# A minibinder on an HPF1 family protein

The starting design was a 66-residue minibinder that laid its second and third helices against an HPF1 family protein from an unclassified Okeania.

Target sequence, possibly a single domain: MENFADIQSLLKGYYNVDFPTSIFQLADFLQNYPEEELKIDLGTVRVSPSGLLSLILNPKLLTENFKKLALLHFRYYRDLPEFFTYLHGDCDGLHWGLLLDDPSVGFRGAASYYNNDGDEITVYSSIFSALIDRCKEELEYCDECLVDFPEDEDEDYLETKSIINRIINRFLERIQDYIGKNSIEIVEN

Starting binder: GLSFEQWVERIRKELKLFGIDLPDEVIEEVLEQIIYTNDDDDLDEDEFFNYIIKAIVKIYRRYGVI

Predicted starting complex, target first:
Amino acid sequence: MENFADIQSLLKGYYNVDFPTSIFQLADFLQNYPEEELKIDLGTVRVSPSGLLSLILNPKLLTENFKKLALLHFRYYRDLPEFFTYLHGDCDGLHWGLLLDDPSVGFRGAASYYNNDGDEITVYSSIFSALIDRCKEELEYCDECLVDFPEDEDEDYLETKSIINRIINRFLERIQDYIGKNSIEIVEN
Amino acid sequence: GLSFEQWVERIRKELKLFGIDLPDEVIEEVLEQIIYTNDDDDLDEDEFFNYIIKAIVKIYRRYGVI
Repeated sequence: MENFADIQSLLKGYYNVDFPTSIFQLADFLQNYPEEELKIDLGTVRVSPSGLLSLILNPKLLTENFKKLALLHFRYYRDLPEFFTYLHGDCDGLHWGLLLDDPSVGFRGAASYYNNDGDEITVYSSIFSALIDRCKEELEYCDECLVDFPEDEDEDYLETKSIINRIINRFLERIQDYIGKNSIEIVEN
Repeated sequence: GLSFEQWVERIRKELKLFGIDLPDEVIEEVLEQIIYTNDDDDLDEDEFFNYIIKAIVKIYRRYGVI
């Protein structure tokens, strides 16, 4: 386990807030994920660690020069001030962030929205709920893309769909195993 | 229109009116990041400038920097 207590203390010095345990649990999950498979699995569900999560995964980025950048780091221009990005998608400005509704209470859950389309914000009970939802959404998308291919579909295309489904299900199973082993509570929205 | 460095100078000067003193290197990174994360090209240059200033001011007021 990386020294997350020390990383939390560093972030407190930059942001003057305490970030929730859940963002450090996500970092822990990713750090202990098989390195070769992590890039494939994140790429398959089309997300990339960014913003706050990138700082936790690579705390050497927290330099003295970063102090003036910290509050502005990796923000989309439609972000509310209470939104702290930790993952981004690959289209339409889709990204996920932690919400700090009331600084005296701390962070409450996670949210996502499409910056480019002005979509309504989607709120999740936890970072892990958001990640699970992304995995399920990508499974559904994969199935829908392959429904429109008739009897002329070649075997390589069907094999590609099968591989993608296996990867997403593997990732989802590992997320759920981590949740169970760490007694993380998930409330579906 | 203005060059990238002229935009950075314009942003720096405007932020100083709000009591925000940022080094040019930080402003450059913020500007590059917002350009990267904002692919909606419906905003003209003056709307984009005003949006950047308002966003930074909102964030800094929320967190007590100013």

The binder's helix 2 ran from the target's K68 and L69 along the loop bearing F74, Y76 and Y77. Helix 3 set I59 and Y63 against a largely hydrophobic patch around the target's L71 and P81. All structures and binding effects described here were computed, and none was measured.

## Helix 3 and the surface around the target's P81

Applied to the starting design, K to R at position 58 was predicted to be about neutral for binding. Both side chains packed on the target's P81, and a new contact between the binder's Y36 and the target's F74 brought no clear benefit. The start remained the running best.

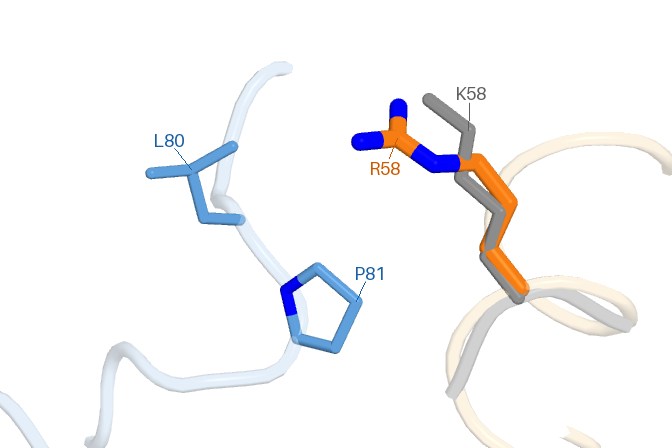
K to R at position 58 near the target's L80 and P81, with the old side chain gray, the new one orange and target residues blue. Dashes in these pictures mark polar contacts in a single prediction; only those that persist from model to model count as bonds in the text.

The computed outcome of T to E at position 37 with R to K at position 62 was strongly negative for binding. The binder's T37 had rested on the target's Y76, while R62 had packed on P81 and hydrogen-bonded to the backbone of L100 and D101. The variant had no reliable placement, and either mutation could have been responsible.

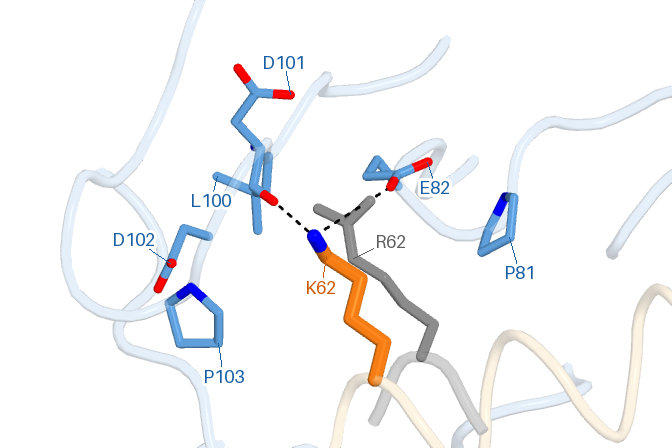
R to K at position 62, with the target's P81, E82 and L100 to P103.

Changing I to K at position 59 sharply weakened predicted affinity. The isoleucine had nestled among the target's L71, L72, R75 and P81, and without it no convincing complex emerged. Burying a charge among leucines, beside an arginine, was probably too costly.

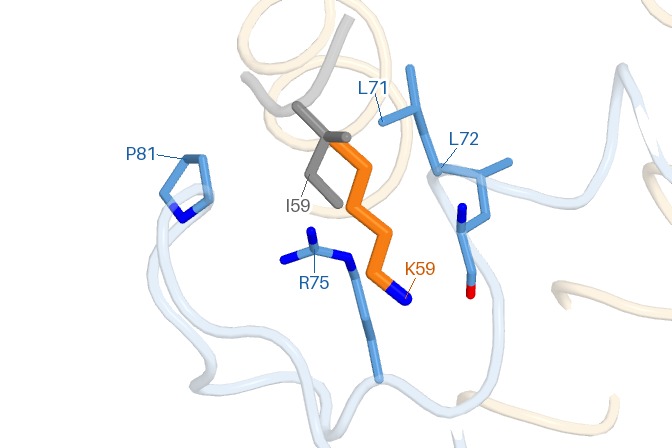
I to K at position 59, laid onto the earlier pose, with the target's L71, L72, R75 and P81.

Applied to the running best, I in place of R at position 62 strongly disfavored binding in the model, leaving the binder's placement uncertain. Isoleucine cannot make arginine's hydrogen bonds, and its short, branched side chain may also have covered the target's P81 poorly.

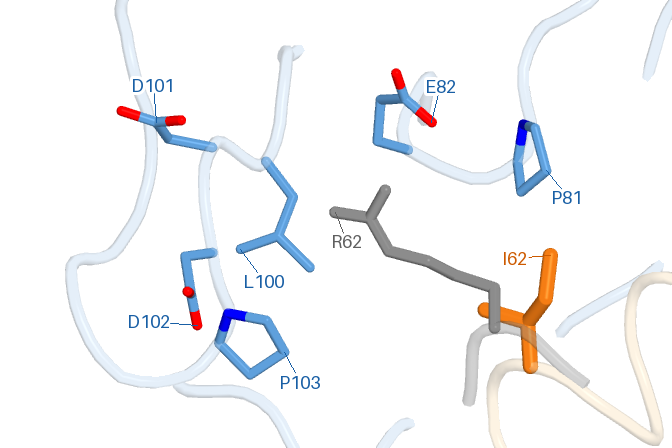
R to I at position 62, with the target's P81, E82 and L100 to P103.

Computed against the running best, N to T at position 38 with I to W at position 59 came out far worse, with no dependable binding mode. The binder's N38 had lain against the target's Y77. Tryptophan may have overfilled the space that I59 occupied, although the threonine was not tested separately.

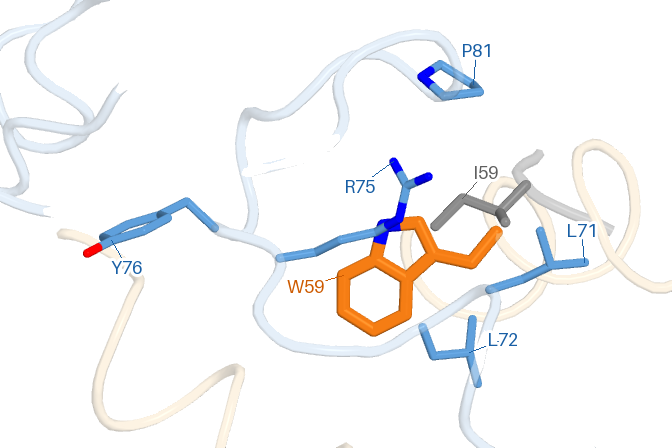
I to W at position 59, laid onto the earlier pose, with the target's L71, L72, R75, Y76 and P81.

Pairing Y to W at position 51 with Y to N at position 63 greatly reduced predicted affinity and left no trustworthy complex. The binder's Y51 had packed on the target's Y77 and R78, and Y63 on L71, P81, F84 and L100. The tyrosines had also hydrogen-bonded to the backbone of Y77 and P81, respectively. Losing the ring at 63 seemed the likelier cause, but both mutations could have contributed.

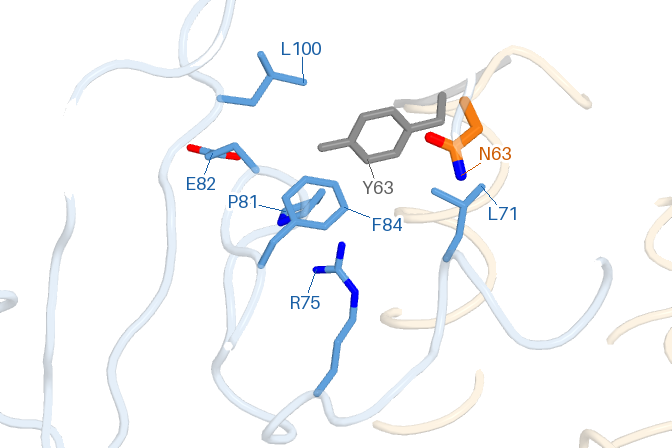
Y to N at position 63, laid onto the earlier pose, with the target's L71, R75, P81, E82, F84 and L100.

## Helix 2 at the target's F74

On the running best, Q to E at position 33 was roughly neutral for predicted binding. Glutamate kept the hydrogen bond to the target's F74 backbone but no longer packed on that residue. Elsewhere, the binder's T37 bonded to the target's R75 backbone, and D41 formed a salt bridge with R78 as Y51 left it. These shifts apparently balanced.

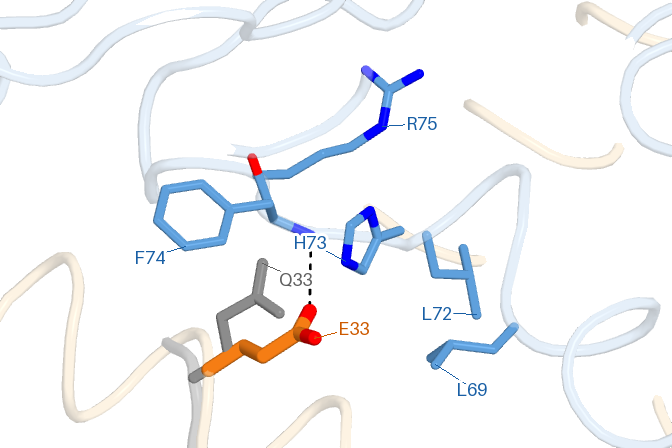
Q to E at position 33, with the target's L69 and L72 to R75.

## The end of helix 3 and the binder's tail

The computed effect of R to N at position 62 was strongly negative, and the binder found no settled position. Asparagine can form hydrogen bonds, but it was probably too short to replace arginine along the target's P81, L100 and D101.

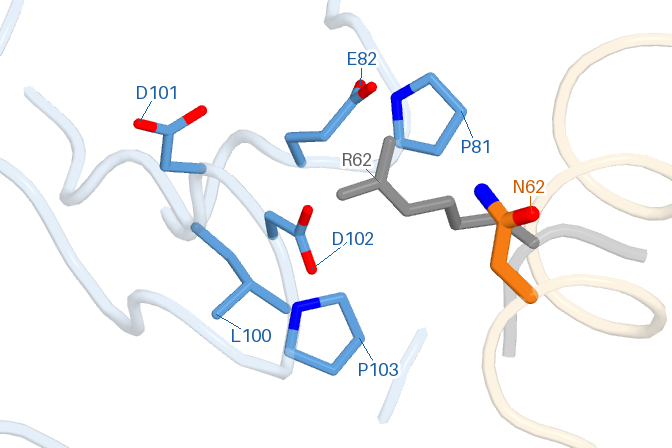
R to N at position 62, with the target's P81, E82 and L100 to P103.

Changing V to N at position 65 weakened predicted affinity. The valine had only grazed the target's L71, and asparagine made no lasting contact. The binder's D40 also approached the target's D92, a possible repulsion, but these small changes did not clearly explain the loss.

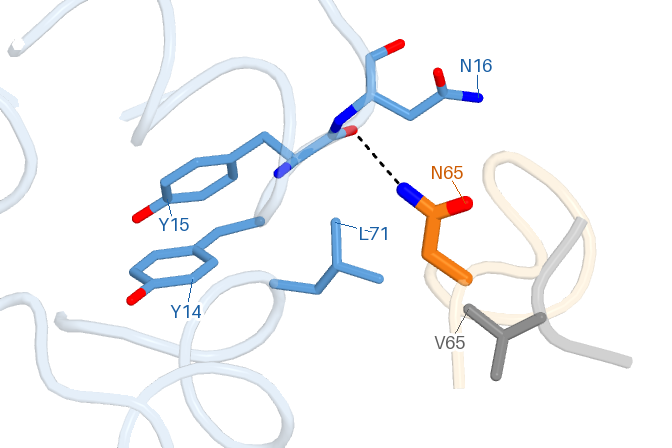
V to N at position 65, with the target's Y14, Y15, N16 and L71.

Applied to the running best, R to Y at position 62 favored binding in the model and was carried forward. Tyrosine still packed on the target's P81 but gave up the hydrogen bonds to L100 and D101, so those were evidently dispensable. Aromatic rings sit well against proline, and a broad, flat face may be what isoleucine and asparagine lacked.

Elsewhere, the binder's Y36 reached the target's F74, and D40 bonded to the backbone of D92 despite their like charges. The binder's Y51 slipped off the target's R78, and Y60 lost its bond to the K68 backbone.

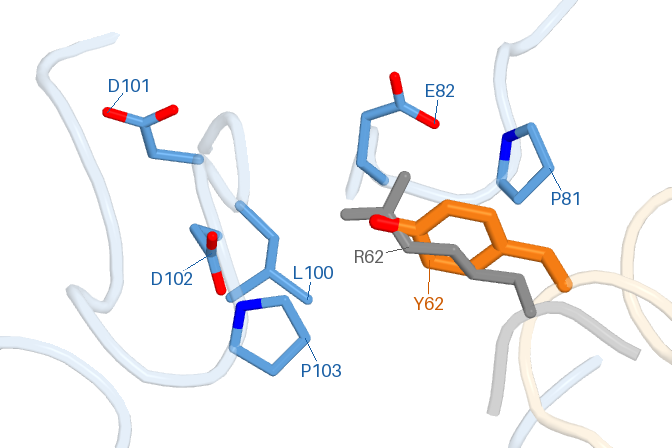
R to Y at position 62, with the target's P81, E82 and L100 to P103.

## The face of helix 3

Computed against the new running best, I to M at position 59 with Y to F at position 60 was strongly negative for binding. Methionine touched the same target residues as isoleucine, while phenylalanine kept L72 but lost L71. The binder's D40 also let go of the target's D92 and N116. A looser fit around L71 was plausible, though the contacts hardly accounted for so large a drop, and neither mutation was isolated.

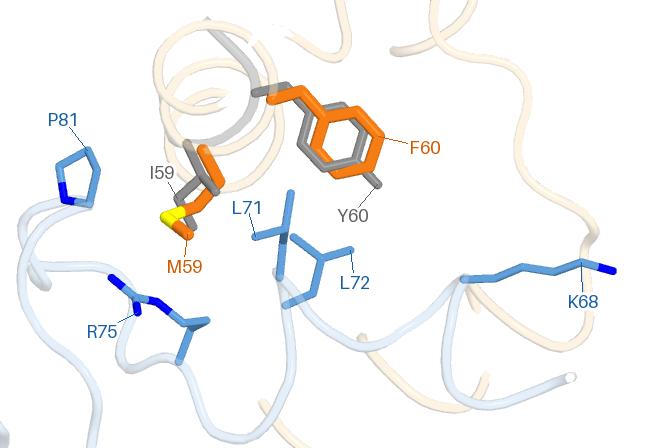
I to M at position 59 and Y to F at position 60, with the target's K68, L71, L72, R75 and P81.

Tried in this background, K to R at position 58 left predicted affinity about the same. Packing on the target's P81 persisted, suggesting that either long, basic side chain served. The binder's Y60 regained its bond to the target's K68, while D40 lost its bond to D92 and D41 stopped packing on N116.

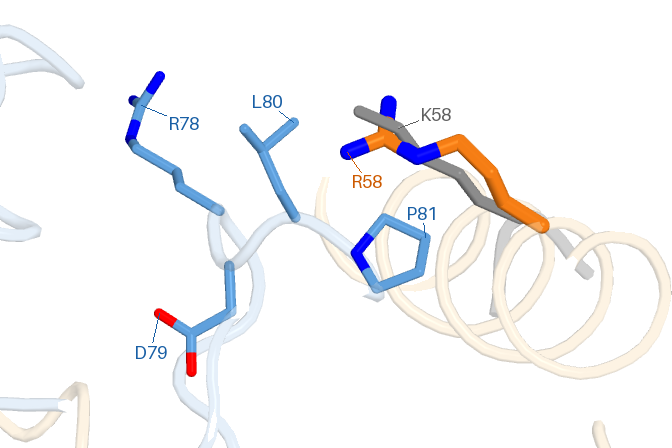
K to R at position 58, with the target's R78 to P81.

Applied together, A to S at position 55 and Y to R at position 62 disfavored binding in the model. The alanine had packed on the target's Y77, whereas serine made no steady contact. Arginine recovered its backbone bonds to the target's L100 and D101 and added a salt bridge to E82. The decline agreed with the earlier preference for tyrosine, although serine may have shared the blame.

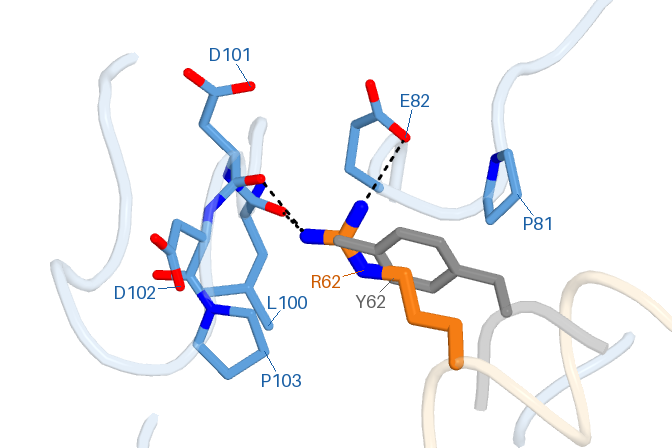
Y to R at position 62, with the target's P81, E82 and L100 to P103.

The computed outcome of I to T at position 56 was essentially flat, and the running best stood. Threonine, also branched, still packed on the target's L72, which probably explained the tolerance. The binder's N38, Y51 and Y60 gained hydrogen bonds to the target's backbone, while D40 and D41 lost theirs to N116 and Y77.

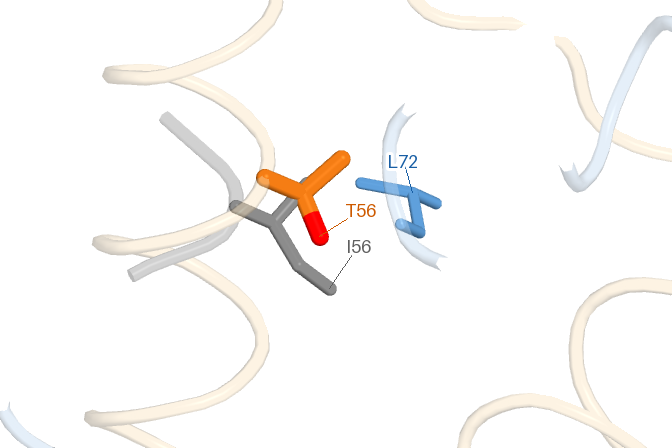
I to T at position 56, with the target's L72.

## Helix 2 along the target's Y76 and Y77

Combining I to F at position 34 with N to L at position 38 improved predicted affinity, and this variant became the running best. Isoleucine had merely brushed the target's R75, whereas phenylalanine packed on R75, Y76 and Y77. Leucine stayed on the target's Y77, giving up asparagine's hydrogen bond to N115, and its backbone bonded to N116.

The binder's D39 took over from D40, bonding to the target's N116 and the backbone of D92 and G93, and D40 no longer crowded D92. Fuller nonpolar coverage of the tyrosines and less repulsion could both have helped, but neither mutation could be credited alone.

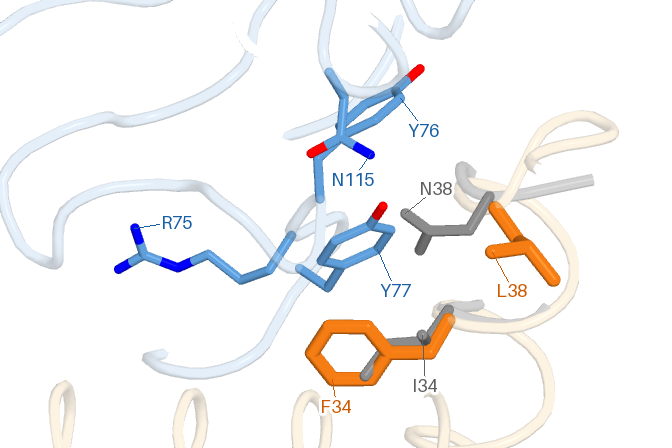
I to F at position 34 and N to L at position 38, with the target's R75, Y76, Y77 and N115.

## What the target wants from a binder

The best design overall carried F34, L38 and Y62. It was predicted to bind far better than the start, with a confidently modelled interface.

Final binder: GLSFEQWVERIRKELKLFGIDLPDEVIEEVLEQFIYTLDDDDLDEDEFFNYIIKAIVKIYRYYGVI

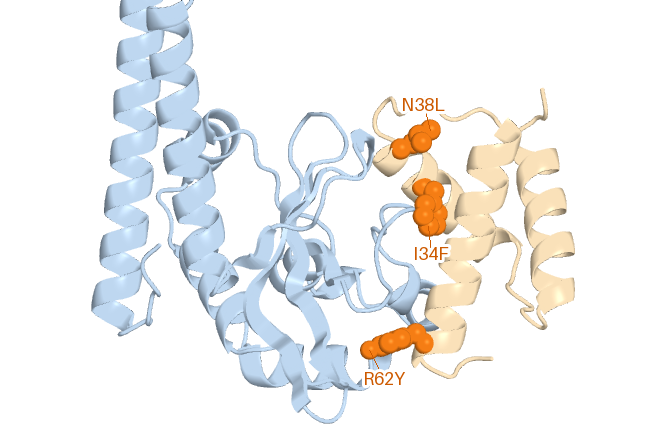
The final complex, with the target pale blue, the binder pale orange and the side chains that differ from the start as orange spheres.

The predictions favored close nonpolar packing on two target surfaces. Around the target's L71, L72 and P81, they favored isoleucine at binder position 59 and tyrosine at 62, along with the original Y60 and Y63, which were only changed in pairs. Along the target's R75 to Y77, they favored the binder's F34 and L38 together, supported by T37 and Y51, with D39 supplying hydrogen bonds at the edge.

Binder positions 33, 56 and 58 tolerated the similarly shaped replacements tried. The predictions argued against lysine at 59, isoleucine or asparagine at 62, and asparagine at 65. Paired mutations also cast doubt on tryptophan or methionine at 59 and a small polar residue at 63. Extra hydrogen bonds and salt bridges did not by themselves ensure better predicted binding.